The binder covers a face of the target where two kinds of surface meet: an exposed loop carrying a methionine, a cysteine, a serine and a glutamine, and beside it strand residues that offer greasy side chains next to acidic ones. The target is a lipoprotein from Chroococcales, and the chain shown may be one domain of it.

Target sequence: MSEESQSQVKENQQLPASVLKAVQNDLSKQTNLPAEEFKLMNATHESWTDGCLGLAKPDEMCSQALIDGWRVVITREKQTWVYRTDTNGRVIRQEN

The starting binder was an antibody Fv, a heavy-chain and a light-chain variable domain, numbered here sequentially along each chain.

Starting binder: VH: EVQLVESGGGLVQPGRSLRLSCAASGFTFSDYQMHWVRQVPGKGLEWVSGINPEGVGAGYVKSVKGRFTISRDNAKNSLYLQMNSLRAEDTALYYCVKTPDLLKPDDGSESWGQGTLVTVSS VL: DIQMTQSPSTLSASVGDRVTITCRASQSVKHNLAWYQQKPGKAPKFLIYKASTLDRGTPSRFSGSGDGTEFSLTISSLQPDDFATYYCLERIFVPFTFGQGTKVEIK

Predicted starting complex, target first:
């Protein structure tokens, strides 16, 4: 498989800027560090099985809906964070 | 035949409490999410609260969170809404609603009771 | 929270007319949208789920379409039984939100 074919496949899986921004801003709020210090490590397309993105809190009811979105891995220095999101980052949840 | 019968509505003063009940029959109650939806007479519908089949996971509209508590007793096929610190804007007809699992094909239809009227007035 | 806006608020029509009601979401709900019919003094009746799937017992003259933020309910040939108020509901994220309703009345 040529490098052009693999580049086109990777390019077609681009994370929307709105999702990255939502995750970076959430981490910035948690840490009081600038959002741009949080770097995208990896992102994959996912179909989550409920409105809580599979991350329901113990006492939480979630919608019975399939949610297209992303699993986003963010790094800063030696720390990593994993988020689940809907397609455009309007809903985000932290895995860890 | 699915039947949902609400009770416990009435006239109460602001700040007081009421407990609504919904008796369910005609289906395996413990398999389904259940909900309360309210409607001010002559106005639109508002989802109020919902609860998972096992009775632990719950959700609320922002205006009632912390004041209302949804619960269920699967042995009695009953759904409840404990309404504390009632306000004039809580005045409405309250419906009990059974929803199917919309991720499963042919899991039946959504069913509504006829409602119980809550009037909060001084 | 997601905001749901229906239009028109009131629609006057005659038996036999093709009627279209629209519902707009403030953000994507994908196809997680339901439609309800309500007559005065009665509980709402479930019509359509997943934007376009008819509930059992919904007459075939009803159809739903849309995905994302824009949705329509269409009645292909209005019948006397169809004069009612119609509501959309998003069911993608708790809390769920109804549209404000569309009243379909006799012209």
């Amino acid at each position: 498989m040529s490098e052009e074919s693999q580049s086109q496949v990777k390019e077609n899986q681009q994370l929307p800027a709105s999702v990255l921004k939502a995750v970076q801003n959430d981490l910035s709020k948690q840490t009081n560090l600038p959002a741009e210090e949080f770097k995208l490590m990896n992102a994959t397309h996912e179909s989550w099985t409920d409105g809580c993105l599979g991350l329901a809190k113990p006492d939480e009811m979630c919608s019975q809906a399939l949610i297209d979105g992303w699993r986003v891995v963010i790094t800063r220095e030696k720390q990593t964070w994993v988020y689940r999101t809907d397609t455009n980052g309007r809903v985000i949840r932290q895995e860890n | 035949e699915v039947q949902l019968v609400e009770s416990g509505g009435g006239l109460v003063q602001p700040g007081r409490s009421l407990r609504l009940s919904c008796a369910a029959s005609g289906f395996t109650f413990s398999d389904y999410q259940m909900h309360w939806v309210r409607q001010v007479p002559g106005k639109g519908l508002e989802w109020v609260s919902g609860i998972n089949p096992e009775g632990v996971g719950a959700g609320y509209v922002k205006s009632v969170k912390g004041r209302f508590t949804i619960s269920r007793d699967n042995a009695k096929n009953s759904l409840y809404l404990q309404m504390n610190s009632l306000r004039a804007e809580d005045t409405a007809l309250y419906y009990c609603v059974k929803t199917p699992d919309l991720l499963k094909p042919d899991d039946g239809s959504e069913s509504w009771g006829q409602g119980t009227l809550v009037t909060v007035s001084s | 929270d997601i905001q749901m806006t229906q239009s028109p608020s009131t629609l006057s029509a005659s038996v036999g007319d093709r009627v279209t009601i629209t519902c707009r979401a403030s953000q994507s709900v994908k196809h997680n949208l339901a439609w309800y019919q309500q007559k005065p003094g009665k509980a709402p009746k479930f019509l359509i789920y997943k934007a376009s799937t008819l509930d059992r017992g919904t007459p075939s003259r009803f159809s739903g379409s849309g995905d994302g933020t824009e949705f329509s309910l269409t009645i292909s040939s209005l019948q006397p039984d169809d004069f009612a108020t119609y509501y959309c509901l998003e069911r993608i994220f708790v809390p769920f939100t109804f549209g404000q309703g569309t009243k379909v009345e006799i012209k």

No laboratory measurements stand behind this page; the structures and the binding effects alike are computed predictions.

In the starting model, the heavy chain sat over the loop. Its Gln33, His35, Trp47 and Asn52 surrounded the target's Met61, its Ala58 paired backbone to backbone with the target's Asp59 and Met61, and its Leu103 lay against the target's Gln64 and Ala65. The light chain reached the strands. Its Lys30 formed a salt bridge with the target's Asp68, its Phe93 packed against the target's Gly51, Ile67 and Val91, and its Phe96 touched the target's Met61 and Ser63. Each step below was built on the template, meaning the best design up to that point.

Were the binder to take on heavy-chain His35Ser, heavy-chain Gly50Gln and light-chain Asn32Ser, the predicted result would be a large loss of binding. In the template, heavy-chain His35 in CDR-H1 packed on the target's Met61, while heavy-chain Gly50 in CDR-H2 and light-chain Asn32 in CDR-L1 made only light contact. The variant's model settled on no dependable arrangement, so its contacts cannot be compared. Serine at 35 probably offered too little surface to cover the methionine, but the three replacements were not separated. The template stayed.

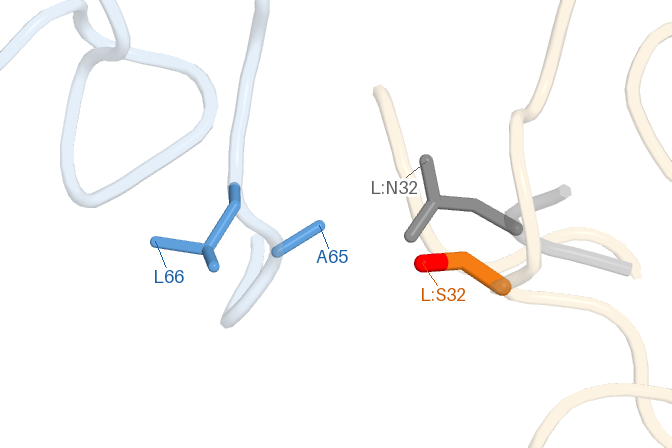
Light-chain Asn32Ser, with the old side chain in gray, the new one in orange and the target's Ala65 and Leu66 in blue. Dashes in these pictures mark polar contacts in a single prediction; the text counts only contacts that most of the models share.

In the variant with heavy-chain Gly57Asp, light-chain Lys30Asn and light-chain Ile92Leu, recognition of the target was predicted to be poorer than in the template. Heavy-chain Asp57, in CDR-H2, packed on the target's Asp59, Glu60 and Met61, but it placed a negative charge near Asp59, a likely handicap. Light-chain Asn30, in CDR-L1, gave up the salt bridge to the target's Asp68 and found no steady partner. Light-chain Leu92, in CDR-L3, kept its predecessor's contacts with the target's Ser63 and Ile67. Heavy-chain His35, Trp47 and Asn52 also came away from the target's Met61. The template was unchanged.

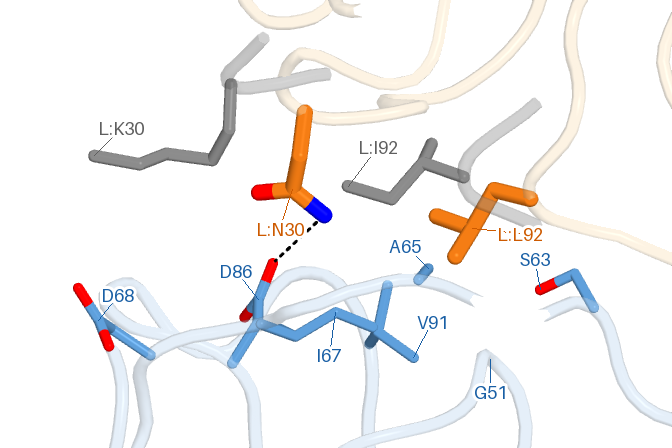
Light-chain Ile92Leu and Lys30Asn, near the target's Ser63, Ile67 and Asp68.

With heavy-chain Asp101Glu and light-chain Lys30Asp, this binder was predicted to grip the target better. Heavy-chain Glu101, in CDR-H3, formed a hydrogen bond with the target's Gln64, which aspartate had only grazed. Light-chain Asp30 lost the salt bridge and sat near a like charge on the target's Asp68, yet its side chain bonded to that residue's backbone. Light-chain Asn32 also gained a bond to the backbone of the target's Leu66. These new polar contacts may have outweighed the repulsion, though the two replacements were not tested apart. Both were carried forward.

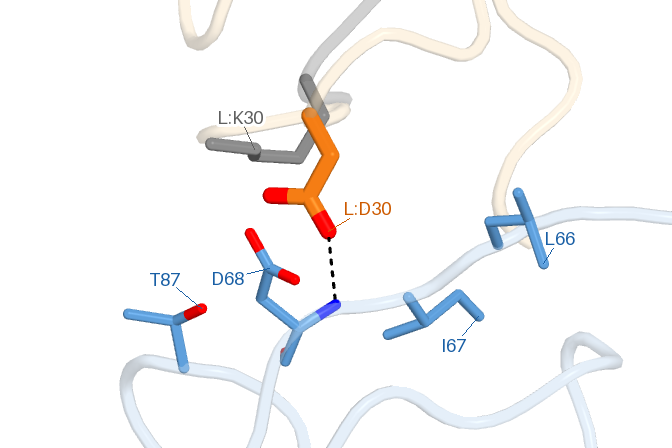
Light-chain Lys30Asp, with the target's Leu66, Ile67, Asp68 and Thr87.

Were the binder to take on heavy-chain Thr99Ser, heavy-chain Glu101Tyr and light-chain Asp30Lys, a large loss of binding would be expected. Heavy-chain Tyr101 packed on the target's Gln64 in place of glutamate's hydrogen bond, and heavy-chain Ser99, also in CDR-H3, made no steady contact. Light-chain Lys30 restored the salt bridge with the target's Asp68, but light-chain Asn32 lost its hold on the target's Ala65 and Leu66. Regaining the charge pair evidently did not make up for the rest. The template was kept.

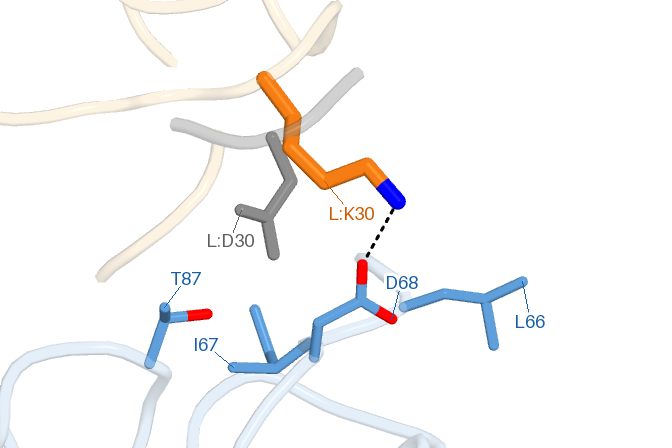
Light-chain Asp30Lys, with the target's Leu66, Ile67, Asp68 and Thr87.

In the variant with heavy-chain Gly57His and heavy-chain Leu102Ile, recognition of the target was modelled as far poorer than in the template. This happened despite added contacts: heavy-chain His57 packed on the target's Pro58, Asp59, Glu60 and Met61, and bonded to the backbone of Asp59 and Glu60. Heavy-chain Ile102, in CDR-H3, kept the target's Gln64 but exchanged Ala65 for Leu66. Heavy-chain His35 came off the target's Met61. A bulky ring where glycine had been may have pushed the loop out of place. Neither replacement was kept.

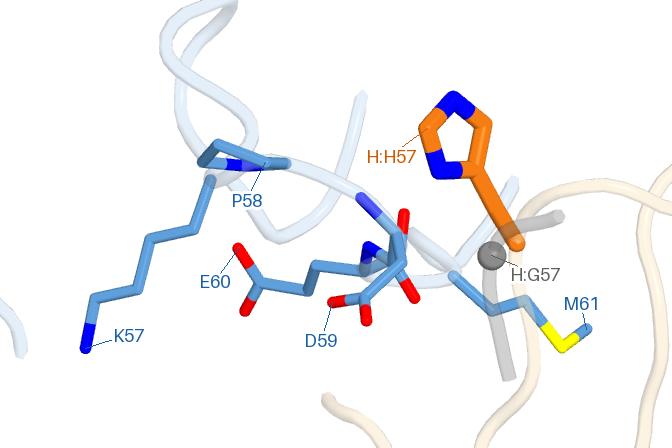
Heavy-chain Gly57His, with the target's Lys57, Pro58, Asp59, Glu60 and Met61.

With heavy-chain Gln33Phe, heavy-chain Val56Ser and heavy-chain Thr99Glu, this binder was predicted to grip the target better. Heavy-chain Phe33, in CDR-H1, gave up glutamine's hydrogen bond to the backbone of the target's Cys62 but still packed on Met61 and Gln64, where a greasy aromatic ring plausibly suits the methionine. Heavy-chain Glu99 bonded to the target's Gln64 as heavy-chain Glu101 let go of it, and the backbone of heavy-chain Pro100 bonded there too. Heavy-chain Ser56, in CDR-H2, stayed at the margin. The gain belongs to the group, and all three replacements joined the template.

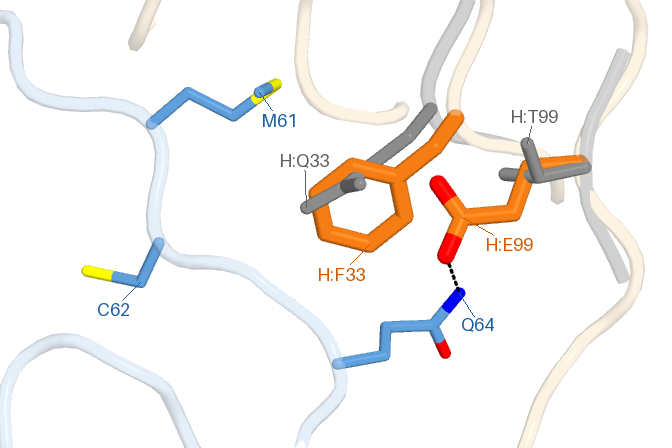
Heavy-chain Gln33Phe and Thr99Glu, with the target's Met61, Cys62 and Gln64.

Were the binder to take on heavy-chain Gly57Tyr, heavy-chain Leu102Pro and light-chain Val94Ile, the computed result would be a large loss of binding. In the template, heavy-chain Leu102 bonded through its backbone to the target's Gln64 and packed on Gln64 and Ala65, while heavy-chain Gly57 and light-chain Val94 touched their surroundings lightly. The new complex could not be placed reliably, so what replaced these contacts is unknown. The large tyrosine at 57 may have been hard to fit, though any of the three could be at fault. The template did not change.

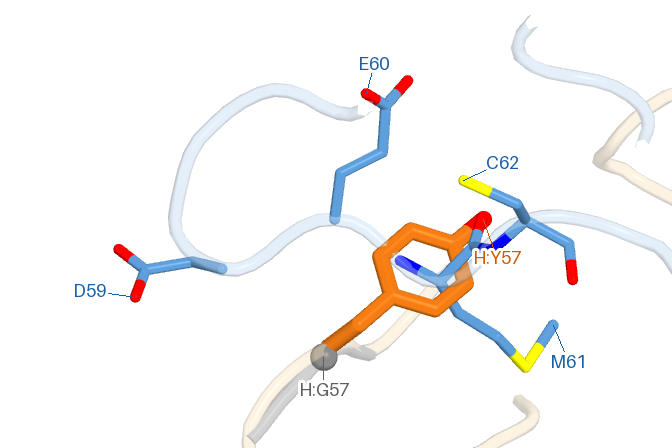
Heavy-chain Gly57Tyr, the variant laid onto the earlier design's pose, with the target's Asp59, Glu60, Met61 and Cys62.

In the variant with heavy-chain Ile51Leu, heavy-chain Ser56Arg and heavy-chain Pro100Phe, recognition of the target was predicted to be about equal to that of the template. Heavy-chain Leu51 and Arg56, both in CDR-H2, made the same slight contacts as before with the target's Met61 and Asp59. Heavy-chain Phe100 kept the backbone bond to the target's Gln64, a bond that does not depend on the side chain. Heavy-chain Trp47 moved onto the target's Met61 without a visible benefit. The replacements were not carried forward.

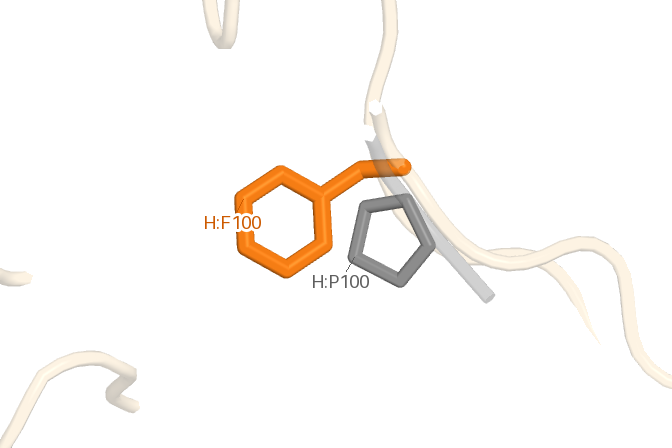
Heavy-chain Pro100Phe, drawn alone because no target residue lies close enough to show.

With light-chain Ile92Ala, this binder was predicted to grip the target better. Here a single replacement accounts for the change. Light-chain Ala92, in CDR-L3, kept the backbone hydrogen bond to the target's Ser63 but lost isoleucine's packing on the target's Ile67. The listed contacts therefore do not explain the gain; one possibility is that the smaller side chain relieved crowding. Alanine entered the template.

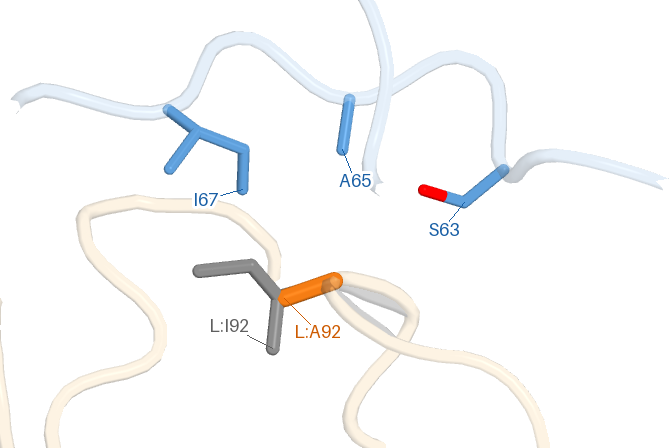
Light-chain Ile92Ala, with the target's Ser63, Ala65 and Ile67.

Were the binder to take on heavy-chain Ser56Lys, light-chain Asn32Leu and light-chain Phe93Ser, the predicted result would be a large loss of binding. Light-chain Phe93, in CDR-L3, had packed on the target's Gly51, Ile67 and Val91, and the small, polar serine held none of them. Light-chain Leu32 still packed on the target's Ala65 but could not bond to the backbone of Leu66. Light-chain Asp30 lost its bond to the target's Asp68 as well. Heavy-chain Lys56 only grazed the target's Pro58 and Asp59. Losing the greasy ring is a likely part of the cause. The template stood.

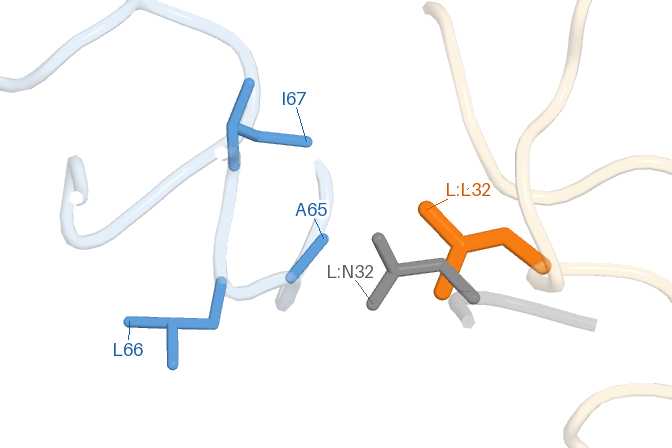
Light-chain Asn32Leu, with the target's Ala65, Leu66 and Ile67.

In the variant with heavy-chain Asn52Phe, heavy-chain Pro100Thr and light-chain Phe96Tyr, recognition of the target was predicted to be far poorer than in the template. Light-chain Phe96, in CDR-L3, had packed on the target's Met61 and Ser63; heavy-chain Asn52 in CDR-H2 and heavy-chain Pro100 in CDR-H3 had sat at the edge of contact. No trustworthy placement emerged for the variant. Tyrosine's added hydroxyl may have been unwelcome beside the methionine, but nothing here isolates it. All three were dropped.

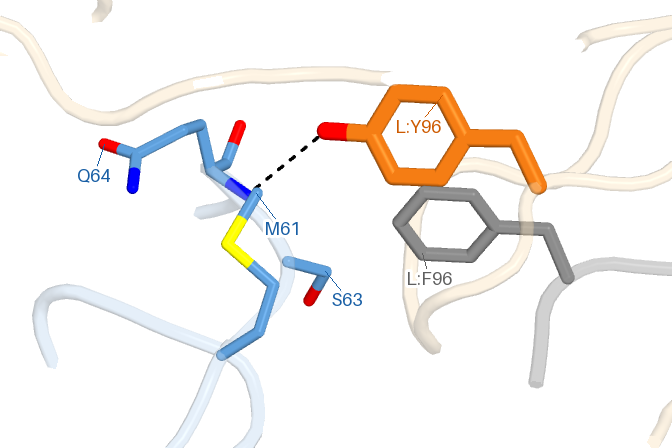
Light-chain Phe96Tyr, with the target's Met61, Ser63 and Gln64.

With light-chain Asp30His, light-chain Ala92Asn and light-chain Phe93Met, this binder was predicted to grip the target much worse. Light-chain His30 packed on the target's Ile67 and Asp68 but lost aspartate's hydrogen bond to the backbone of Asp68. Light-chain Asn92 kept the backbone bond to the target's Ser63, and light-chain Met93 touched the same three residues as phenylalanine had. The contacts alone do not account for so large a drop, though the loss of that bond may have contributed. The template was retained.

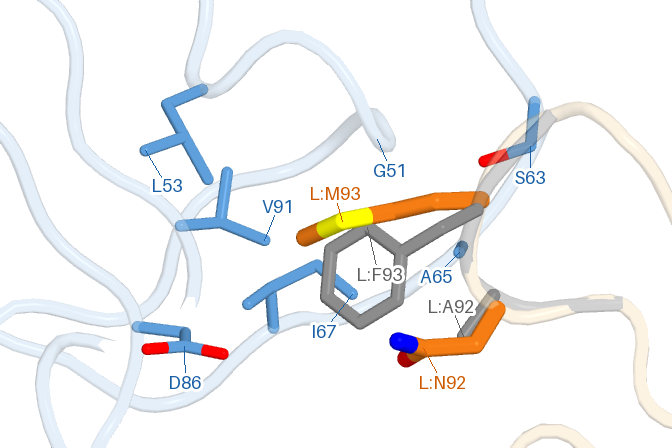
Light-chain Phe93Met and Ala92Asn, near the target's Gly51, Ser63, Ile67 and Val91.

Were the binder to take on light-chain Asn32Arg alone, a large loss of binding would be expected. Light-chain Arg32 still packed on the target's Ala65, but its side chain bonded to the backbone of Gln64 instead of Leu66. Light-chain Val94 gained packing on the target's Met61. One hydrogen bond had replaced another, so arginine's greater size and charge are the likelier problem beside these nonpolar residues. Asparagine stayed in the template.

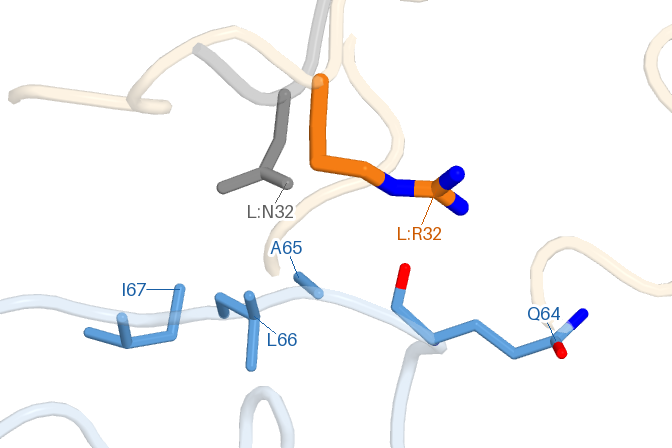
Light-chain Asn32Arg, with the target's Gln64, Ala65, Leu66 and Ile67.

In the variant with heavy-chain Gly50Val, heavy-chain Glu99Tyr and heavy-chain Glu101Ser, recognition of the target was predicted to be far poorer than in the template. Heavy-chain Glu99 had held the target's Gln64 by a hydrogen bond, with heavy-chain Glu101 nearby and heavy-chain Gly50 just reaching the target's Met61. The modelled complex was too uncertain to show what became of them. Removing both acidic side chains facing the polar glutamine may have hurt, but the valine was changed in alongside them. The template remained.

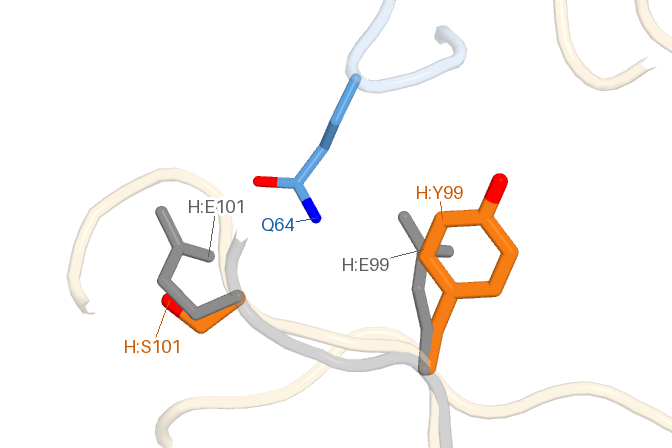
Heavy-chain Glu101Ser and Glu99Tyr, the variant laid onto the earlier design's pose, with the target's Gln64.

With heavy-chain Ala58Gly, this binder was predicted to grip the target about the same. Position 58, in CDR-H2, met the target's Asp59 and Met61 through paired backbone hydrogen bonds, and glycine kept them. Since the side chain took no part in those bonds, losing alanine's methyl group probably mattered little. Alanine was retained.

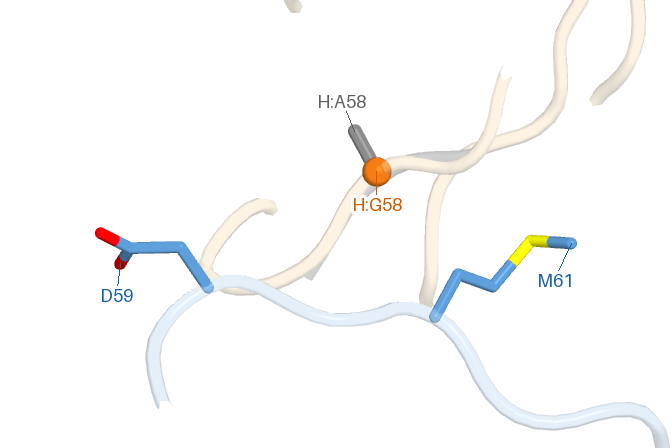
Heavy-chain Ala58Gly, with the target's Asp59 and Met61.

Were the binder to take on heavy-chain Gly50Arg, light-chain Asn32Ala and light-chain Ala92Thr, the predicted result would be a large loss of binding. In the template, light-chain Asn32 packed on the target's Ala65 and bonded to the backbone of Leu66, and light-chain Ala92 held the target's Ser63 through its own backbone. The variant gave no clear picture of the interface. Alanine at 32 has no side chain able to make asparagine's hydrogen bond, a plausible share of the loss, while the large, charged arginine at 50 is another suspect. The template was left as it was.

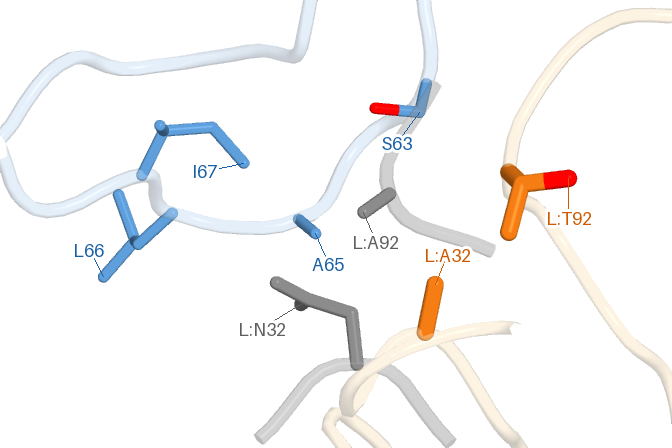
Light-chain Ala92Thr and Asn32Ala, with the target's Ser63, Ala65, Leu66 and Ile67.

In the variant with heavy-chain Ile51Thr, heavy-chain Glu101Leu and light-chain Asp30Leu, recognition of the target was predicted to be poorer than in the template. Light-chain Leu30 packed on the target's Ile67 but could not replace aspartate's hydrogen bond to the backbone of Asp68, which probably counted against it. Heavy-chain Thr51 and Leu101 kept only slight contact with the target's Met61 and Gln64. The three effects remain entangled, and none of the replacements was adopted.

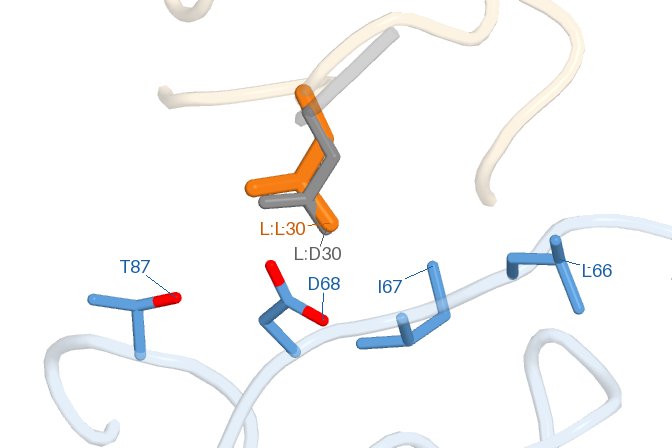
Light-chain Asp30Leu, with the target's Leu66, Ile67, Asp68 and Thr87.

With heavy-chain Ile51Leu alone, this binder was predicted to grip the target about the same. Both side chains only brushed the target's Met61 from CDR-H2. They are equally greasy and close in size, which fits the lack of change. Isoleucine stayed.

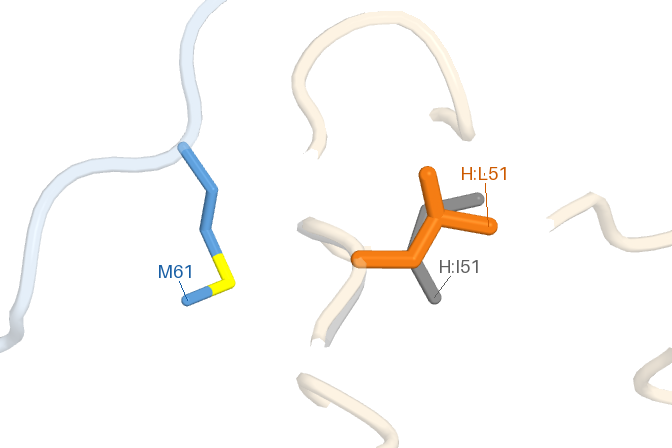
Heavy-chain Ile51Leu, with the target's Met61.

The best design overall was therefore the one reached with light-chain Ile92Ala. It also carried light-chain Lys30Asp and heavy-chain Asp101Glu, Gln33Phe, Val56Ser and Thr99Glu, and its predicted binding was far better than that of the starting binder.

Final binder: VH: EVQLVESGGGLVQPGRSLRLSCAASGFTFSDYFMHWVRQVPGKGLEWVSGINPEGSGAGYVKSVKGRFTISRDNAKNSLYLQMNSLRAEDTALYYCVKEPELLKPDDGSESWGQGTLVTVSS VL: DIQMTQSPSTLSASVGDRVTITCRASQSVDHNLAWYQQKPGKAPKFLIYKASTLDRGTPSRFSGSGDGTEFSLTISSLQPDDFATYYCLERAFVPFTFGQGTKVEIK

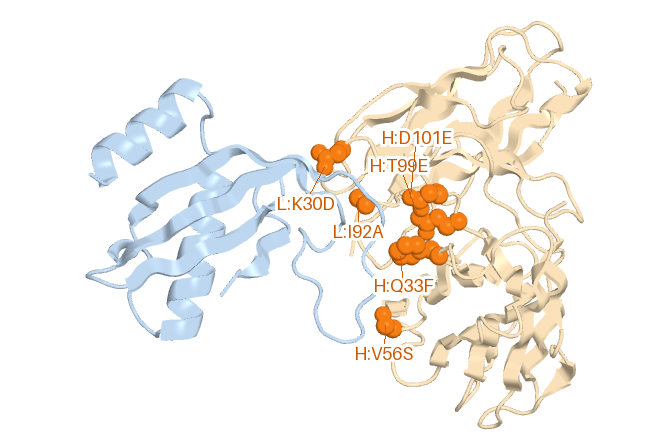
The whole final complex, with the target in pale blue, the binder in pale orange and the side chains that differ from the start as orange spheres.

The predictions favored a binder that encloses the target's Met61 with nonpolar and aromatic side chains. Heavy-chain Phe33 and His35 and light-chain Phe96 did this in the final model, and heavy-chain Ala58 held the same loop by its backbone, where glycine served equally well. For the target's Gln64, a polar partner from CDR-H3 looked suitable: glutamate at heavy-chain 99 or 101 bonded to it, although neither was tested alone.

On the light chain, Phe93 covered the target's Gly51, Ile67 and Val91, and both designs that replaced it fared far worse, always with other changes present. Asn32 is the firmest lesson, since arginine alone caused a large predicted loss, and serine, leucine and alanine all appeared in designs that fell far behind. That site seems to want a side chain of modest size that can also hydrogen-bond to the backbone of the target's Leu66. At position 92, small was better: alanine alone improved on isoleucine, while the backbone kept hold of the target's Ser63. Aspartate at position 30 was favored within its group for its bond to the backbone of the target's Asp68, despite the like charge nearby.

The predictions advised against filling heavy-chain Gly50 or Gly57 with larger side chains. Every design that did so lost ground, though never with that replacement alone. Extra contacts were also a poor guide by themselves: His57 added several in a design that did much worse, while Ala92 gave one up and did better.